The target is a bacterial Nudix hydrolase domain-containing protein.

Target sequence: MAFQDMYRLSAHAVLFNASNQVLLLKATYADHAWGLPGGALDMGETIHQALVRECQEEIGCDVEVEYLSGVYFHQAVQSHAFIFKCKVSEHVDIQLSDEHSEYRWFNLDELSKVQRIRVEDCLNFNGTVISRAF

Starting binder sequence: MKRLSRRLRNKLYDAFLAVALNNDDVDSEELNKAFQKVKRAILEDGDLTEIRIELENGETLVVKLEEGDVFARIER

Backbone model:
Amino acid sequence: MAFQDMYRLSAHAVLFNASNQVLLLKATYADHAWGLPGGALDMGETIHQALVRECQEEIGCDVEVEYLSGVYFHQAVQSHAFIFKCKVSEHVDIQLSDEHSEYRWFNLDELSKVQRIRVEDCLNFNGTVISRAF
Amino acid sequence: MKRLSRRLRNKLYDAFLAVALNNDDVDSEELNKAFQKVKRAILEDGDLTEIRIELENGETLVVKLEEGDVFARIER
Repeated sequence: MAFQDMYRLSAHAVLFNASNQVLLLKATYADHAWGLPGGALDMGETIHQALVRECQEEIGCDVEVEYLSGVYFHQAVQSHAFIFKCKVSEHVDIQLSDEHSEYRWFNLDELSKVQRIRVEDCLNFNGTVISRAF
Repeated sequence: MKRLSRRLRNKLYDAFLAVALNNDDVDSEELNKAFQKVKRAILEDGDLTEIRIELENGETLVVKLEEGDVFARIER
């Protein structure tokens, strides 16, 4: 029997506009699902490096990382997602890659329960990183 | 010992995570069992294009494979 304690790691950015709406991207392939900018770590990256790289790739922006707000175990896919509060300049020019067809700023009440919890943990961050399982 | 390519694994992960994030009423353990079943099915049948899995609540998880992309959704 082999020991296979493997988890997928990913990093995702929470970006708010001045109206406290959160940026989601619409995938061109995953049944057009809306999700936070982000993705899996490449080999040899820190979670901060992965976050910045994914944002550059997906929205064409150099984001500033403010803090890690939470780490979330997603049982469905055996992954740990790292959620970061990020900032961009106020007049950011979002440039999508081929993997996303659209971006939109969502009100928090438009989010699914799980996504809303992750985003609200980020908004309500008090200096203690939240850890949850879904 | 067969493994899905890294690209396909990532696509499958993204699709199932999207289902989990957008369907509050689907049990995460059940989705994980479906995720593992789909991975095994793709490895066993390289020509697989669609898998349908009945969930405990009576709804159907539909997973489609198209030109190296993965789509997953709950049929309601």

All structures and binding effects described here come from computation rather than experiment.

## Design 1

R3H+N10D+N22H+L65I is predicted to be neutral, so the starting binder remains the incumbent. In the binder's first helix, N10 only grazes target R8 and A40, whereas D10 forms a salt bridge with that arginine, without net benefit in this combination. H22, like the asparagine it replaces, brushes target A33, W34 and S112. Binder positions 3 and 65 make no lasting contact.

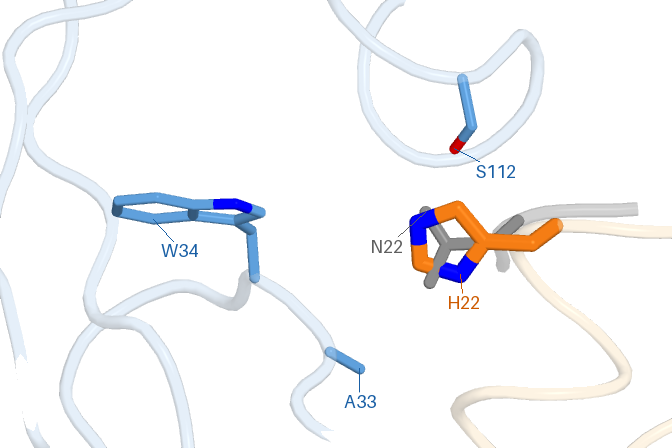
N22H beside target A33, W34 and S112, with the old side chain gray, the new one orange and target residues blue. In every panel, a dashed line is a polar contact in that particular model; the description keeps to bonds found in a majority of the models.

## Design 2

K11W+A18V+N32Q underperforms in silico. In the incumbent, K11 rests on target Y29, A18 skims target A33, and N32 in the second helix hydrogen-bonds to the backbone of target Q75 and A76. All three replacements are larger and might disturb this fit, but the variant cannot be placed reliably on the target, leaving the cause uncertain.

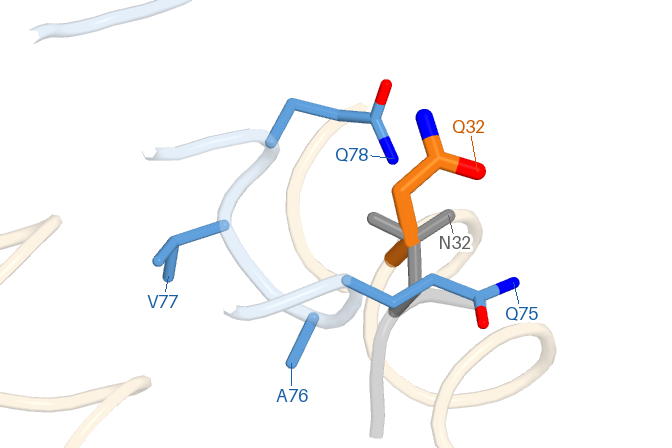
N32Q with target Q75, A76, V77 and Q78.

## Design 3

With R6V+F16Y+L21Q+D24Q, computed binding goes down sharply. The incumbent pairs R6 with target D42, sets L21 against target V114 and R118, and hydrogen-bonds D24 to the backbone of target K113; its F16 hardly reaches target V77. Removing a salt bridge and making a nonpolar contact polar are plausible costs, although no dependable binding arrangement emerges to confirm them.

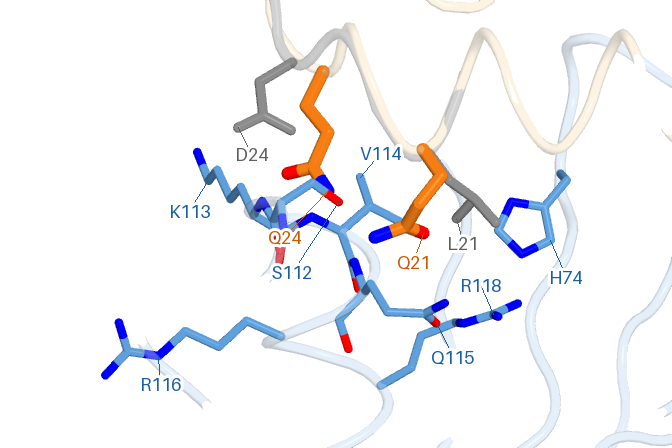
L21Q+D24Q laid onto the earlier design's pose, near target S112, K113, V114 and R118.

## Design 4

D14Q+F35W+D69W is expected to be a weaker binder. The incumbent's D14 forms a salt bridge with target R8 and a hydrogen bond with target Y29, while its F35 and D69 lie against target V77 and Y29, respectively. Uncharged glutamine cannot keep the salt bridge, and the tryptophans need more room. The modelled complex is too uncertain to distinguish these explanations.

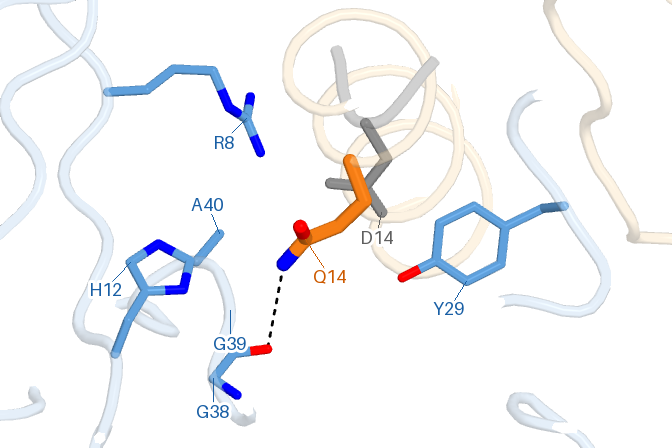
D14Q among target R8, H12, Y29 and A40.

## Design 5

A20F is predicted to be beneficial and becomes the incumbent. The small alanine in the first helix scarcely touches target A76, but phenylalanine reaches target V114 and F134. Because this substitution stands alone, the gain belongs to it, probably because the ring covers hydrophobic surface that a methyl group cannot reach.

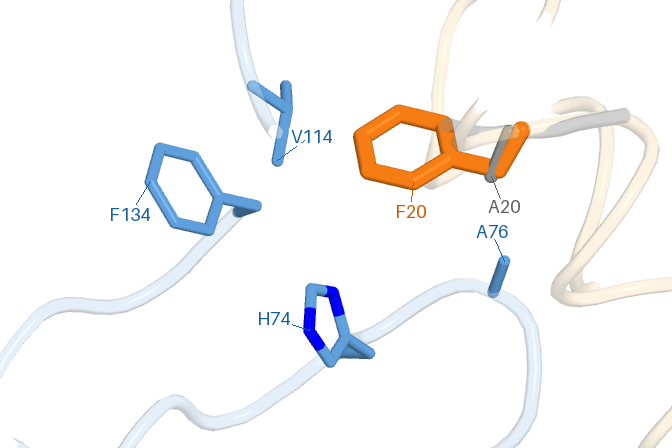
A20F with target H74, A76, V114 and F134.

## Design 6

Computed binding goes up with K11R+S28A+V38T, and all three are carried forward. Binder K11 has no stable contact in the A20F incumbent, whereas R11 lies on target Y29 and forms a salt bridge with target E99. Arginine's flat, charged tip suits such an aromatic and acidic pair. Binder position 28 stays at the fringe, and 38 stays off the interface.

Elsewhere, binder A15 and V70 gain contacts with target A30, and binder F20 meets target A76. K11R is the likeliest contributor, but its effect is not isolated.

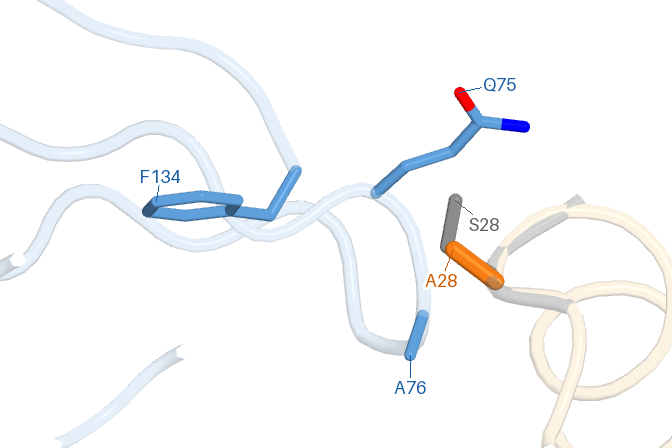
S28A near target Q75, A76 and F134.

## Design 7

L31F is predicted to be strongly deleterious. Both side chains sit against target A76 from the second helix, so the local contact explains little. However, binder R11 loses its packing with target Y29, and binder F20 with target V114. The larger ring may shift the interface, at a cost that new contacts from binder L17 and N22 do not repay.

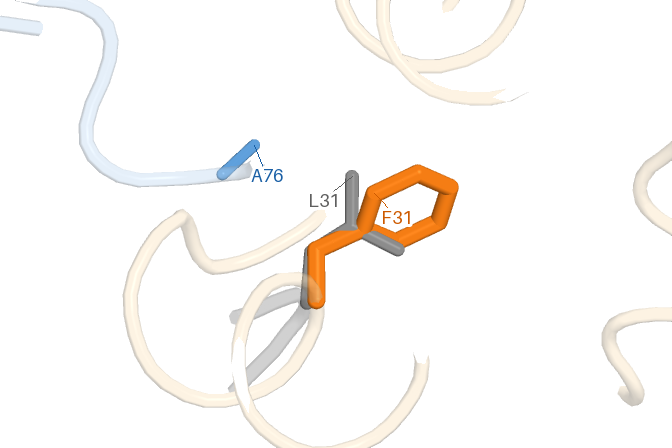
L31F beside target A76.

## Design 8

M1Q+R3H+Y13T+E29A outperforms the incumbent in silico and replaces it. Binder T13 keeps tyrosine's contacts with target R8 and V77 using much less bulk. Binder positions 1, 3 and 29 have little or no contact before or after. Meanwhile, binder L17 gains packing against target V77, and binder F20 loses target A76. A smaller residue at 13 may let the first helix settle better, though the four substitutions cannot be separated.

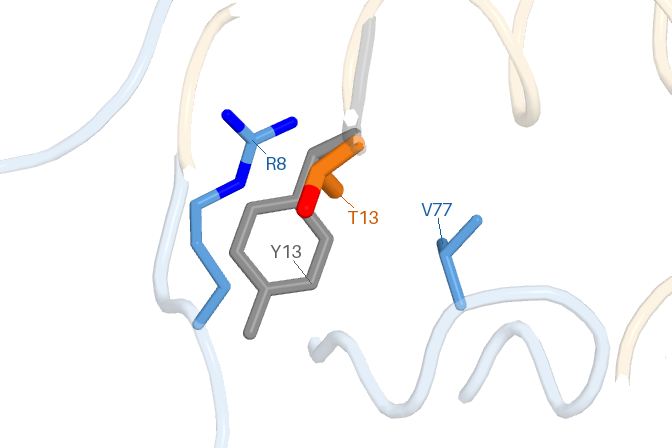
Y13T with target R8 and V77.

## Design 9

D14K+L21F+V70I+R73P is expected to be a much weaker binder. K14 reaches target Y29 but gives up the salt bridge to target R8. F21 touches more of the target, yet lacks leucine's backbone hydrogen bond to target S112, and binder D24 loses its hold on target S112 and K113. In the third strand, P73 abandons target D31, and I70 makes no persistent contact. Several lost anchors probably add up.

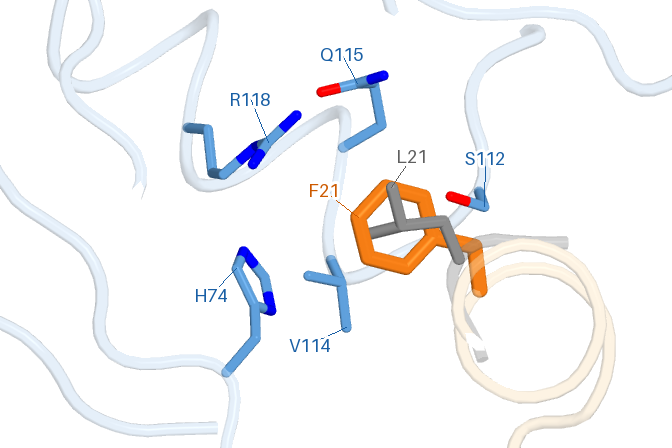
L21F among target H74, S112, V114, Q115 and R118.

## Design 10

R7H+D14G+A18G is predicted to be harmful. Glycine at 14 removes the salt bridge to target R8, leaving a faint contact with target A30. Binder position 18 still skims target A33, position 7 remains unengaged, and N22 gains a hydrogen bond to the backbone of target W34. Besides the lost charge, two flexible glycines may destabilize the first helix.

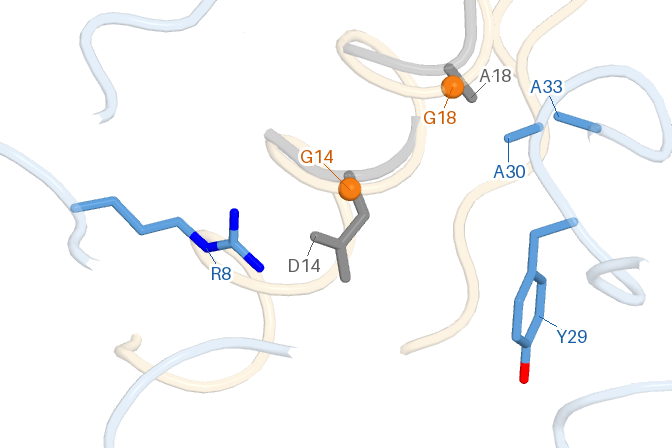
D14G+A18G near target R8, Y29, A30 and A33.

## Design 11

Computed binding goes down with T13R+L17D+N22D+F35R. Binder R13, D17 and R35 keep their predecessors' packing around target V77 and add hydrogen bonds, while D22 loses a marginal contact. However, R13 brings positive charge close to target R8, and binder N32 loses its bonds to the backbone of target Q75 and A76. Repulsion and the cost of burying charges around a valine may outweigh the new bonds.

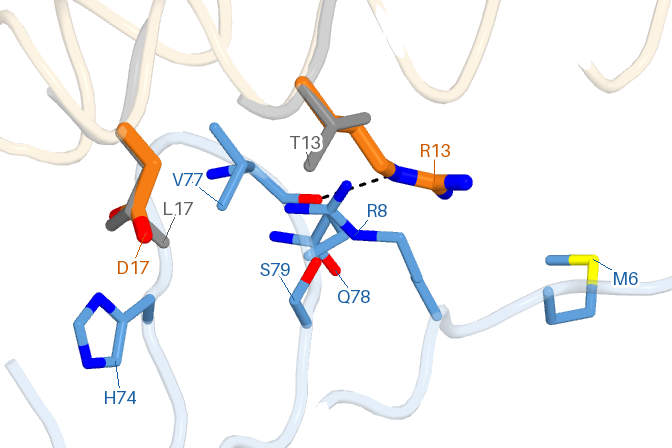
T13R+L17D with target R8, H74 and V77.

## Design 12

D14G alone underperforms in silico. The salt bridge to target R8 again gives way to a glancing contact with target A30, and binder R9 now presses against the similarly charged target R8. This substitution is therefore enough to weaken predicted binding without its companions from design 10. Lost charge pairing fits every replacement tried at 14, though glycine may also loosen the helix.

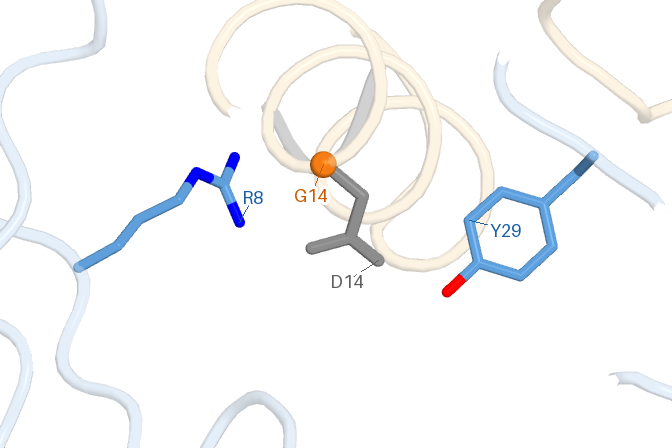
D14G beside target R8 and Y29.

## Design 13

T13S+L17M+A28G+A29E is predicted to be harmless, and the incumbent stays. Binder S13 preserves the contacts with target R8 and V77, and M17 those with target H74 and V77, suggesting tolerance for similar side chains. In the second helix, G28 remains peripheral, while E29 leans more closely on target Q75.

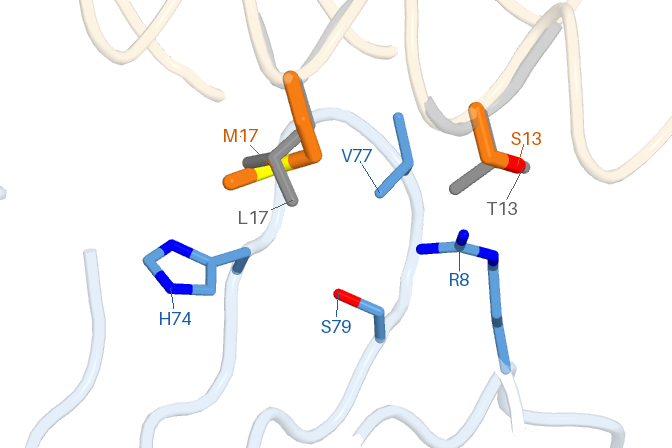
L17M+T13S with target R8, H74, V77 and S79.

## Design 14

For N10S+F20Y+A28E, computed binding goes down steeply. Two previously marginal positions gain hydrogen bonds: S10 to target R8, and E28 to the backbone of target A76. Binder Y20 retains phenylalanine's contacts with target V114 and F134. The contacts alone do not explain the loss. A hydroxyl in a hydrophobic patch or a partly buried glutamate could be responsible, since both must shed water.

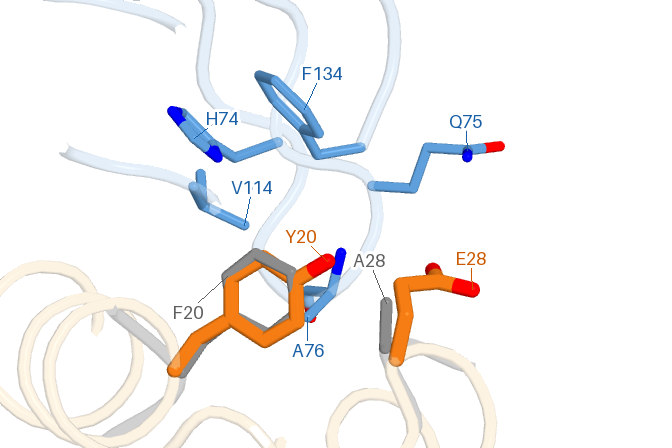
F20Y+A28E near target Q75, A76, V114 and F134.

## Design 15

G46P leaves computed binding essentially unchanged and is not retained. Neither residue engages the target from this binder loop, which apparently accommodates proline's more rigid backbone.

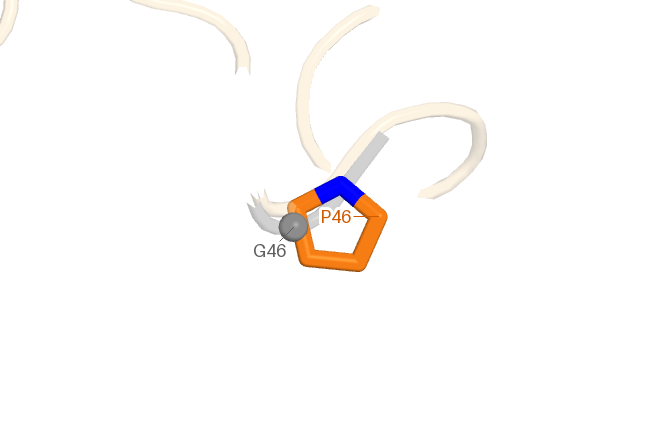
G46P, with no target residue close enough to be drawn.

## Design 16

N22Q+E56K+L65I is predicted to be neutral, so the incumbent stands. Where N22 only brushes the surface, the longer Q22 rests on target A33 and hydrogen-bonds to the backbone of target W34. Binder D24 loses its packing against target S112, possibly offsetting that gain. Binder positions 56 and 65 remain outside the interface.

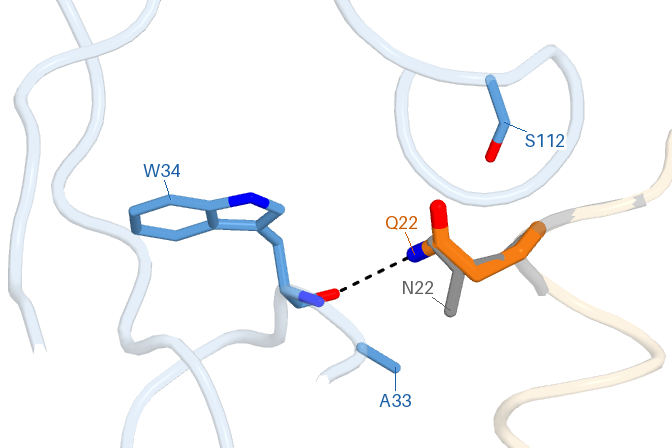
N22Q beside target A33, W34 and S112.

## What the target favors

The best design overall is design 8, which carries M1Q+R3H+K11R+Y13T+A20F+S28A+E29A+V38T. It is expected to be a much stronger binder than the starting sequence, and its interface is modelled with confidence.

Final binder sequence: QKHLSRRLRNRLTDAFLAVFLNNDDVDAAELNKAFQKTKRAILEDGDLTEIRIELENGETLVVKLEEGDVFARIER

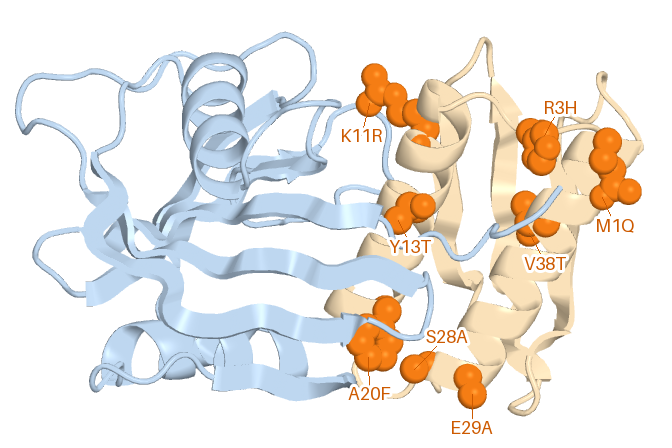
The final complex, with the target pale blue, the binder pale orange and side chains that differ from the start as orange spheres.

The predictions favor an interface carried mainly by the binder's first helix. The clearest preferences are phenylalanine at 20, against target V114 and F134, and aspartate at 14, paired with target R8. Combined substitutions also suggest arginine at 11 for target Y29 and E99, a small residue at 13, a flexible nonpolar residue at 17 for target H74 and V77, and leucine at 21 for target V114 and R118.

Around this core, binder R6 and D24 bond to the backbone of target L41 and K113, respectively. Binder L31, N32 and F35 cover target Q75 through V77, and binder F71 and R73 meet target Y29 and D31.

The predictions argue against removing the acid at 14 or enlarging L31 to phenylalanine and, less directly, against crowding charges around target V77 or making binder positions 20 and 21 more polar. An added hydrogen bond or salt bridge does not guarantee better computed binding, so each is best judged alongside what the rest of the interface loses.